Biochemist: The target is a hemerythrin-like domain-containing protein from Pseudomonadota: MTTTQASTSARSSKTKAGSKAGRRNARAAAKPADAIKLLKDDHRQVKAWFKEYESLEEDAKKQAMAEQICLALTVHTQIEEEVFYPAIRKAIDDDDMLDEAEVEHASAKQLIAEIRAMKAGERLFDAKVTVLGEYIAHHVEEEETEMFPEAREAKVDLKALGAQMAERKAELMARARPN

The starting design is a 71-residue minibinder: SREKRLFRWLFHIKVFILQLRSKNGEDYLTSDTIDDELFDSLYSQFTKSYKIDDLDKKEFVELFKKALKKL

The two are predicted to dock like this:
Amino acid sequence: MTTTQASTSARSSKTKAGSKAGRRNARAAAKPADAIKLLKDDHRQVKAWFKEYESLEEDAKKQAMAEQICLALTVHTQIEEEVFYPAIRKAIDDDDMLDEAEVEHASAKQLIAEIRAMKAGERLFDAKVTVLGEYIAHHVEEEETEMFPEAREAKVDLKALGAQMAERKAELMARARPN
Amino acid sequence: SREKRLFRWLFHIKVFILQLRSKNGEDYLTSDTIDDELFDSLYSQFTKSYKIDDLDKKEFVELFKKALKKL
């Protein structure tokens, strides 16, 4: 069905950055991802999916949307924990903020696991998705209003970090697909 | 911070209520049916299950009632 990602081979043009001196930028058709922009784009997408969920009536559509949300959140939290948060911890003196974010991740993962073990149409499925959406919205707001501004003020190469995160995200998404 | 802890407690209380309703029926724990003895029992269960030692009962009851209104 959806067999082809025709233009996904957007190009390893970035790999030549190893030459350093900047003279490589000629291949720069691809815009390097800023780590914060990548995360904000994920946040926006997930927020839109939670909003769309509110209007779904068919169990099959609810199931598919919830699975998509839960997968996206799982991958999103994983790239934050593996790549983004460690880099930010090294760059800013605010371990409490990062610790709190990771506690919130753990709490969300528990509810995600409950939802993934259920089917749409079961009692309380919609309620659990709604509660997850509320928690994620709050967590995202805290990141965007508190953590991300501090990260932009820190001496962190957000472009390099974004490239690393995009690569890891693509790897995780490829593993999750049944193809 | 205290604000972030309150928000996380509210989230966990909502999940706690939904888990109890999954076991006991969708109508379990309506706001009109909970007396002080039941709140004592729920507080003990909640703080023990989530290993929370910095939430007092008065705050728990307030957050629990707030969670019920939102669910």
């Amino acid at each position: 069905m959806t067999t082809t990602q025709a233009s996904t081979s957007a190009r390893s043009s970035k790999t030549k950055a190893g030459s350093k001196a900047g003279r490589r930028n000629a291949r720069a058709a691809a815009k390097p991802a800023d780590a914060i922009k990548l995360l904000k784009d994920d946040h926006r997408q997930v927020k839109a999916w939670f909003k769309e969920y509110e209007s779904l009536e068919e169990d099959a559509k609810k199931q598919a949307m919830a699975e998509q949300i839960c997968l996206a959140l799982t991958v999103h939290t994983q790239i934050e924990e593996e790549v983004f948060y460690p880099a930010i911890r090294k760059a800013i003196d605010d371990d409490d903020m990062l610790d709190e974010a990771e506690v919130e991740h753990a709490s969300a993962k528990q509810l995600i696991a409950e939802i993934r073990a259920m089917k749409a149409g079961e009692r309380l499925f919609d309620a659990k998705v709604t509660v997850l959406g509320e928690y994620i919205a709050h967590h995202v707001e805290e990141e965007e209003t508190e953590m991300f501004p501090e990260a932009r003020e820190a001496k962190v190469d957000l472009k390099a970090l974004g490239a690393q995160m995009a690569e890891r995200k693509a790897e995780l998404m490829a593993r999750a697909r049944p193809n | 911070s205290r604000e972030k802890r309150l928000f996380r407690w509210l989230f966990h209380i909502k999940v706690f209520i939904l888990q109890l309703r999954s076991k006991n029926g969708e109508d379990y724990l309506t706001s009109d049916t909970i007396d002080d003895e039941l709140f004592d029992s729920l507080y003990s269960q909640f703080t023990k299950s989530y290993k929370i030692d910095d939430l007092d009962k008065k705050e728990f009851v307030e957050l629990f009632k707030k969670a019920l209104k939102k669910l």

How does it sit?

Structural biologist: All structures and outcomes here are computed, not measured. The binder lays its first helix against the target's helices; the target residues involved are all numbered 100 or above. The binder's F11, V15 and L18 cover a largely nonpolar strip including L111, A127, V131 and Y135. Around it, K4, R8 and K14 pair with target glutamates, and E26 with R123.

Biochemist: What does F11I+E26P do?

Structural biologist: It ranks higher, and both changes stay. In the first helix, F11 spans S107, L111, V131 and Y135, whereas the smaller isoleucine meets Y135 and H138. In the loop, proline gives up the R123 salt bridge but rests against R123 and L124. H12 gains a hydrogen bond to Y135, so the helix may settle differently.

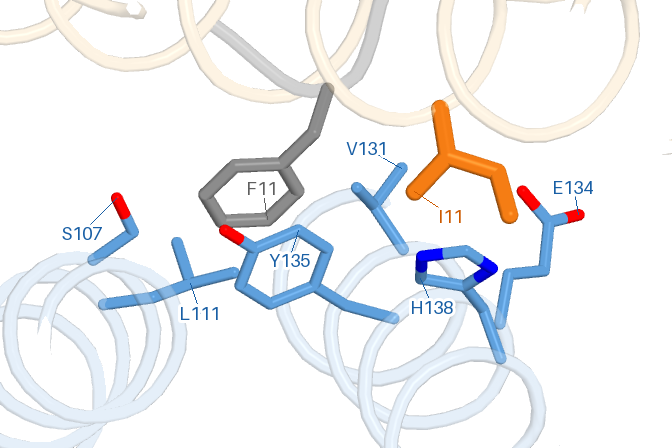
F11I near the target's V131, Y135 and H138, with old side chains gray, new ones orange and target residues blue. These views use one predicted model apiece and draw its polar contacts as dashes; a bond that most other predictions lack is treated as absent in the text.

Biochemist: And R8K+R21V?

Structural biologist: That variant ranks lower. Lysine keeps arginine's salt bridge to E100 and contact with H138. Valine, further along the helix, hardly reaches L124, which R21 lies against, so lost reach is the likelier cause.

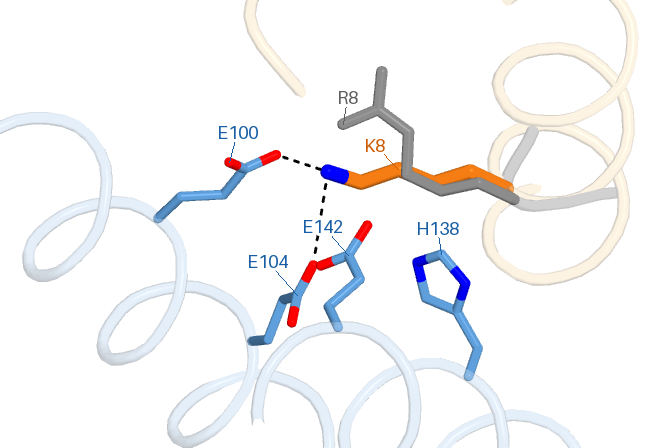
R8K with the target's E100 and H138.

Biochemist: What about R8K+H12Y?

Structural biologist: This pair ranks higher and is kept. K8 again holds E100. Histidine's hydrogen bond to Y135 gives way to tyrosine's with E104, and the larger ring lies against both, plausibly filling the space better.

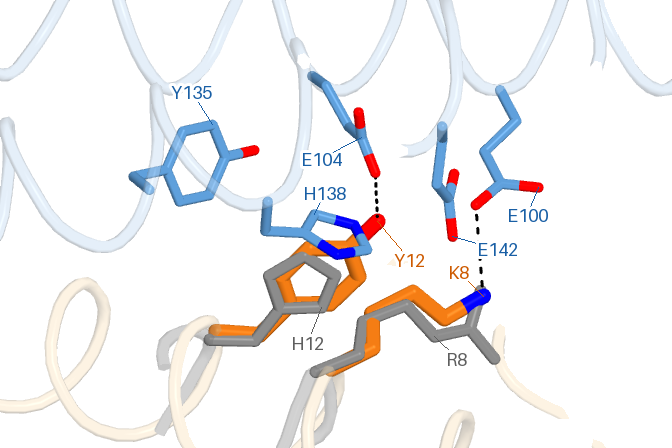
H12Y and R8K beside the target's E100, E104 and Y135.

Biochemist: V15I+L18E?

Structural biologist: It ranks far lower, with no reliable placement on the target. In the best design so far, V15 touches Y135, and L18 sits against A127, K128 and V131. A charge in that greasy spot is probably costly, though the bulkier isoleucine may contribute.

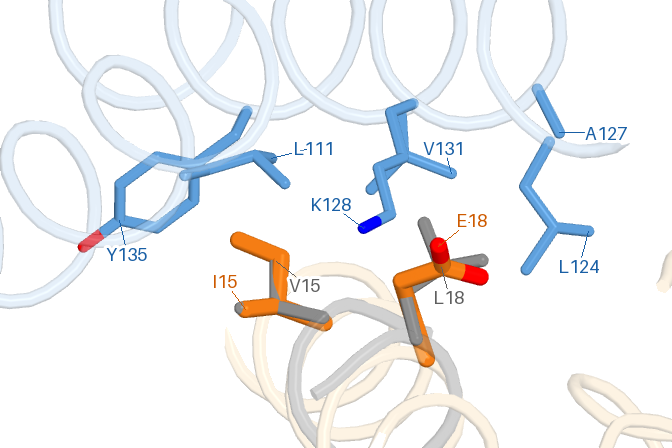
L18E and V15I near the target's A127, V131 and Y135.

Biochemist: How does L18M+D27E fare?

Structural biologist: Far lower in rank. Methionine keeps leucine's partners, and the loop glutamate keeps aspartate's salt bridge to R123. I11 loses E134, but the contacts don't explain so large a drop.

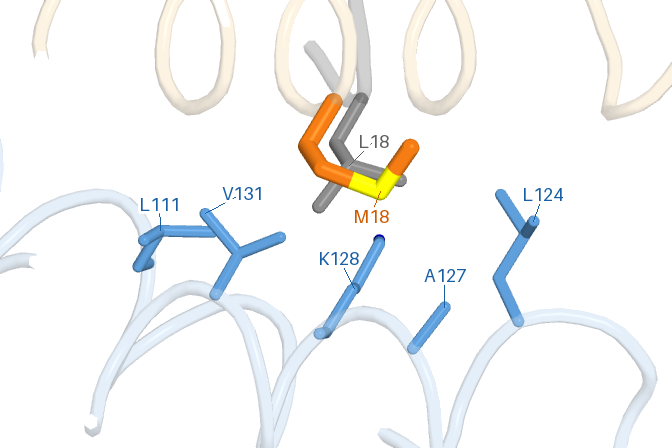
L18M against the target's A127, K128 and V131.

Biochemist: Y12H+P26T?

Structural biologist: The variant ranks far lower. Histidine hydrogen-bonds to Y135 and leaves E104, while threonine retains proline's contacts with R123 and L124. Either the smaller ring or a looser loop could be responsible.

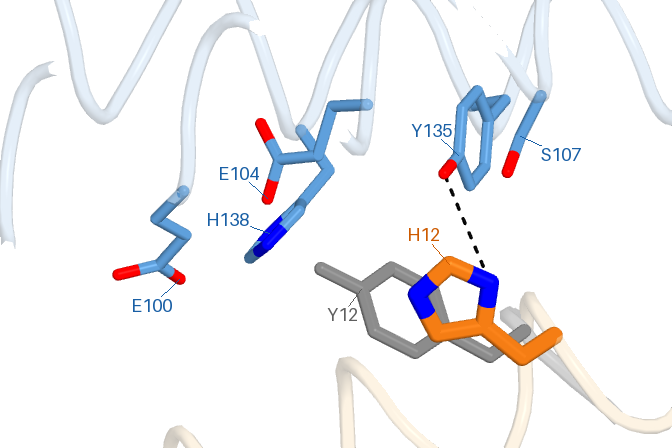
Y12H between the target's E104 and Y135.

Biochemist: What happens with K8N+I11M?

Structural biologist: It ranks much lower. Asparagine swaps the E100 salt bridge for neutral hydrogen bonds to E100 and H138, and methionine keeps E134 and Y135 but loses H138. Further away, L18 leaves A127 and S22 loses its hydrogen bond to K128, suggesting the helix shifts.

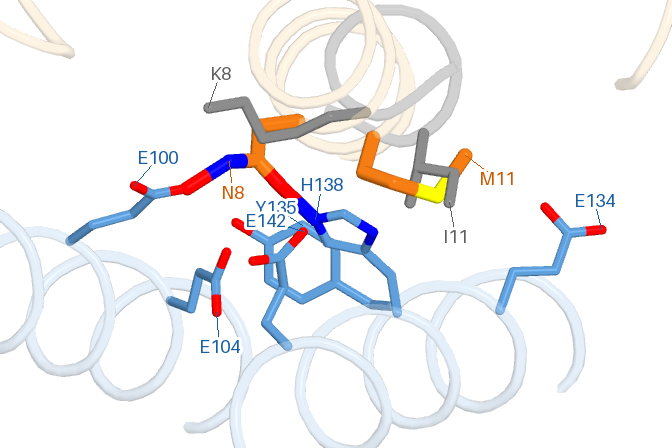
K8N and I11M near the target's E100, Y135 and H138.

Biochemist: And Q19L+R21L?

Structural biologist: These rank higher and become part of the best design so far. Q19 only grazes Q110 and E114, whereas leucine nestles against Q110 and L111. L21 preserves the L124 contact without a charge, although P26 loses it. Added nonpolar contact probably helps.

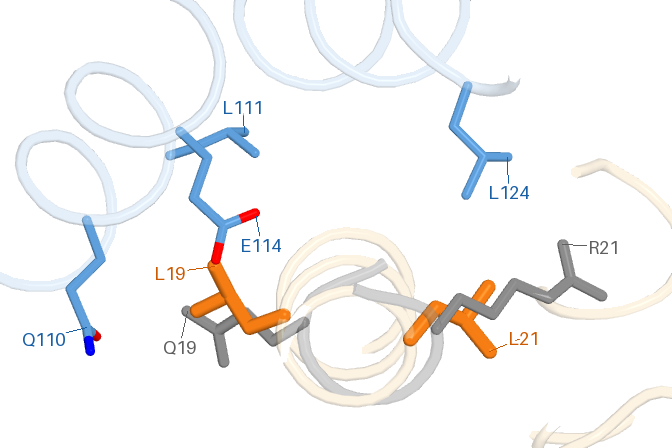
Q19L and R21L with the target's Q110, L111 and L124.

Biochemist: I11A+D27Q?

Structural biologist: That ranks lower. Alanine scarcely reaches Y135, which isoleucine leans on, and neutral glutamine forfeits the R123 salt bridge. New contacts elsewhere, including K8 with E142, apparently don't compensate.

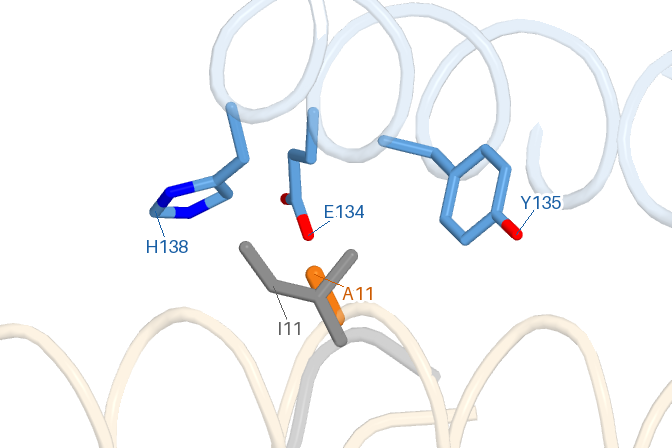
I11A facing the target's E134, Y135 and H138.

Biochemist: What does Y12H do alone?

Structural biologist: It ranks far lower. Histidine still touches E104 and Y135 but lacks the hydrogen bond to E104, while L18 loses A127 and L19 loses L111. Tyrosine itself matters, probably through its reach and hydroxyl.

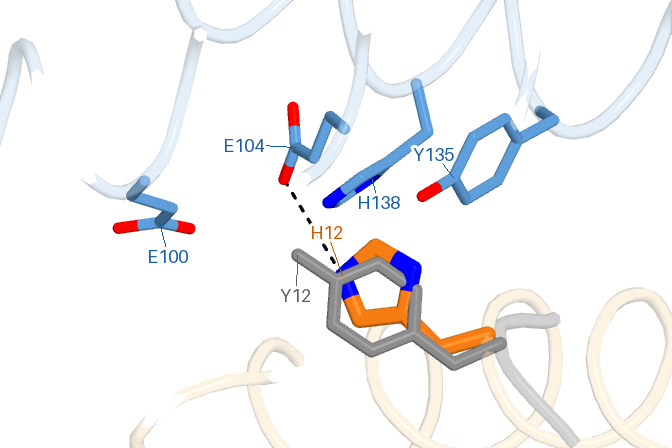
Y12H with the target's E104 and Y135.

Biochemist: And L18K?

Structural biologist: Much lower in rank, and its position on the target becomes uncertain. Leucine's fit against A127, K128 and V131 seems essential; lysine would bring a charge to that spot, right beside the positive K128.

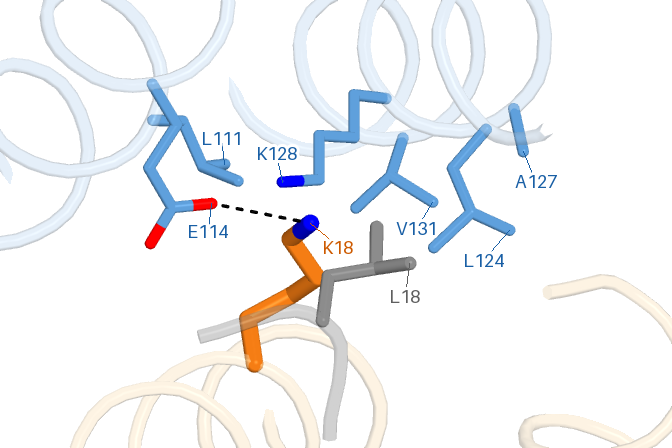
L18K near the target's A127, K128 and V131.

Biochemist: How about Y50F?

Structural biologist: It ranks higher and is carried forward. In the second helix, Y50 touches V103 and hydrogen-bonds to S107; phenylalanine simply rests against S107. The hydroxyl may not repay the cost of shedding water, but the contacts don't explain the gain.

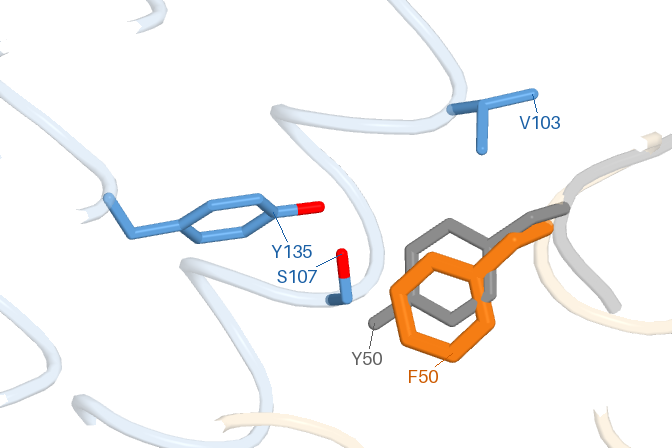
Y50F beside the target's V103 and S107.

Biochemist: L21I+L71E?

Structural biologist: This variant ranks lower. Isoleucine only brushes L124, and the terminal glutamate loses leucine's faint contact with V131. The binder's loop also lets go of R123. As with valine, branching near the backbone may suit position 21 poorly.

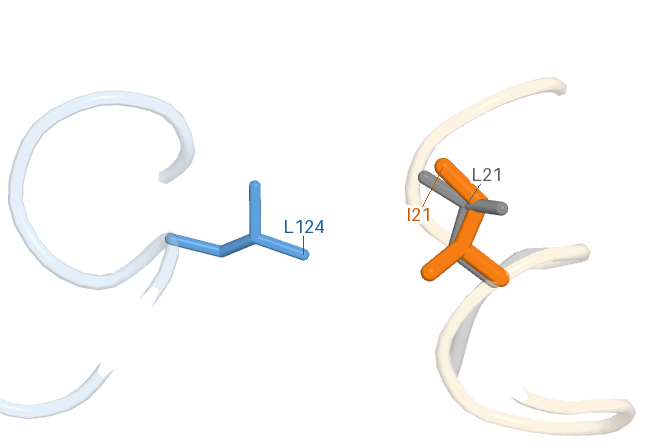
L21I next to the target's L124.

Biochemist: W9Y+D53N?

Structural biologist: It ranks about the same and isn't kept. Neither the helix position nor the loop position engages the target consistently, before or after.

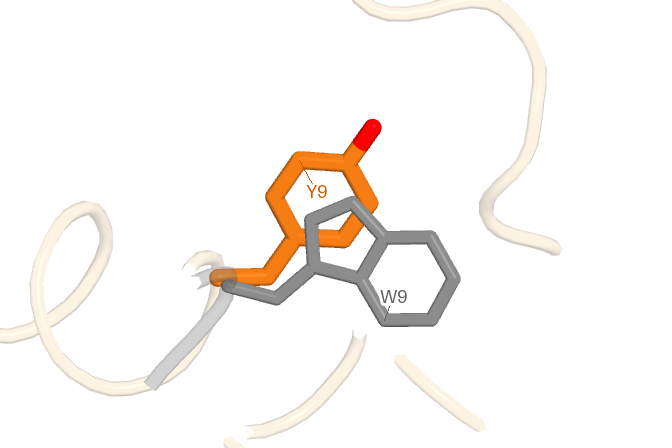
W9Y, with no target residue close enough to draw.

Biochemist: What about K8Y+L18R?

Structural biologist: The pair ranks far lower, with no dependable binding arrangement predicted. Tyrosine removes the charge that pairs with E100, and arginine puts a bulky charged group where leucine now meets L111, A127, K128 and V131. Either could hurt.

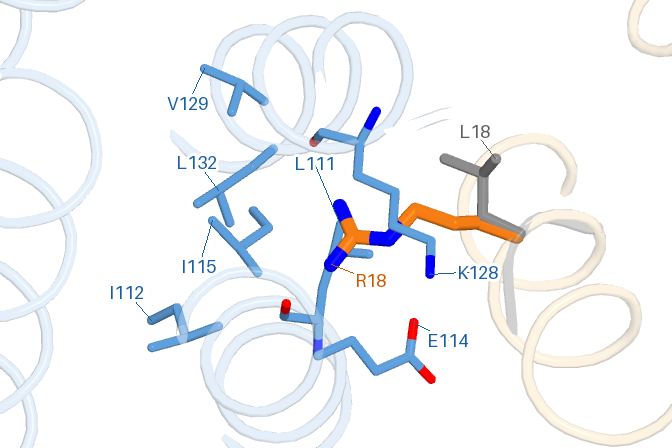
L18R laid onto the earlier design's pose, near the target's L111, E114 and K128.

Biochemist: S49K+L71I?

Structural biologist: The rank is essentially unchanged, so neither stays. In the second helix, lysine trades serine's slight contact with V103 for a hydrogen bond to Q110. The terminal residue skims L124 instead of V131. Both seem peripheral.

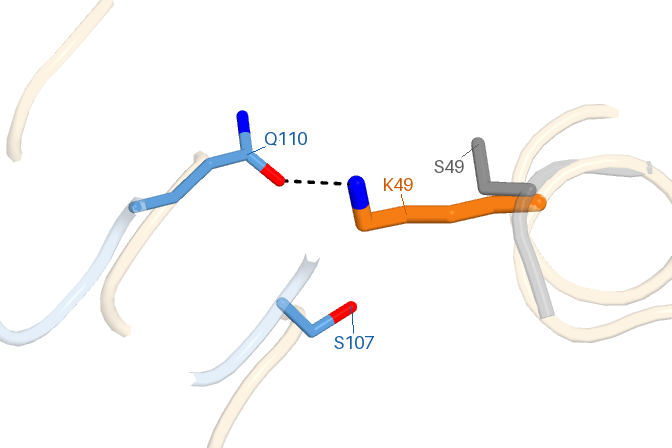
S49K near the target's S107 and Q110.

Biochemist: And L18N+D27N?

Structural biologist: It ranks far lower, and the prediction can't place it with confidence. Asparagine is short and polar for leucine's nonpolar seat, and at position 27 it removes the charge that pairs with R123.

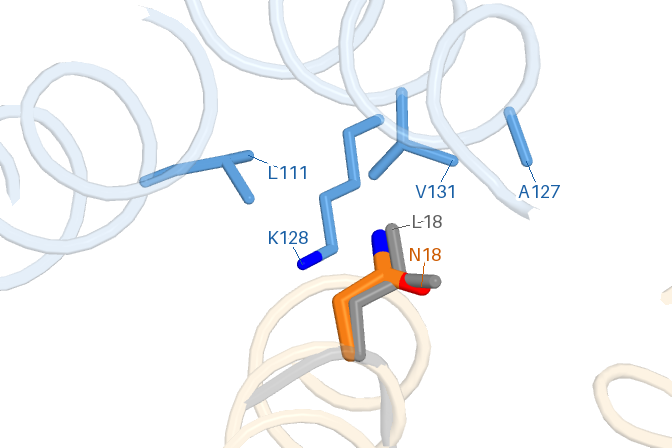
L18N laid onto the earlier design's pose, near the target's L111, A127 and V131.

Biochemist: Which design is best overall?

Structural biologist: The one carrying R8K+F11I+H12Y+Q19L+R21L+E26P+Y50F, which ranks far higher than the start and has a confident predicted interface: SREKRLFKWLIYIKVFILLLLSKNGPDYLTSDTIDDELFDSLYSQFTKSFKIDDLDKKEFVELFKKALKKL

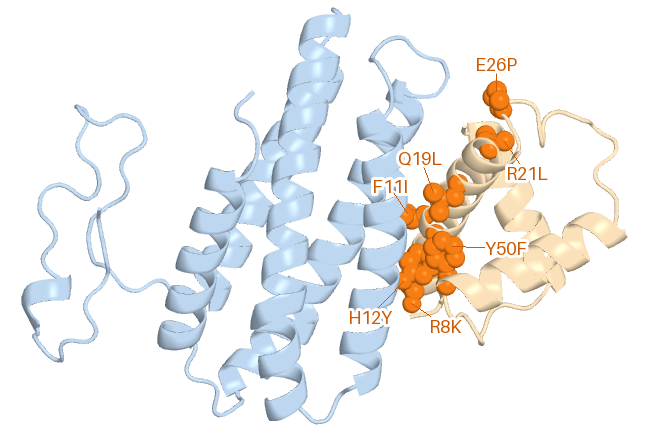
The final complex, with the target pale blue, the binder pale orange and side chains that differ from the start as orange spheres.

Biochemist: So what does this target want from a binder?

Structural biologist: The predictions favor a helix with a well-fitted nonpolar face. Its anchors are L18, against the target's L111, A127, K128 and V131, and Y12, lying against Y135 and hydrogen-bonding to E104. Single changes support both, as well as phenylalanine over tyrosine at position 50. Evidence from paired changes suggests isoleucine at 11, leucines at 19 and 21, and proline at 26. Around that face, the favored design has complementary charges: K8 for E100, K14 for E134 and D27 for R123.

The predictions argue against histidine at 12 and against replacing L18, since every variant that does so ranks far lower, even with methionine. More tentatively, avoid alanine at 11, valine or isoleucine at 21, and loss of the charges at 8 and 27.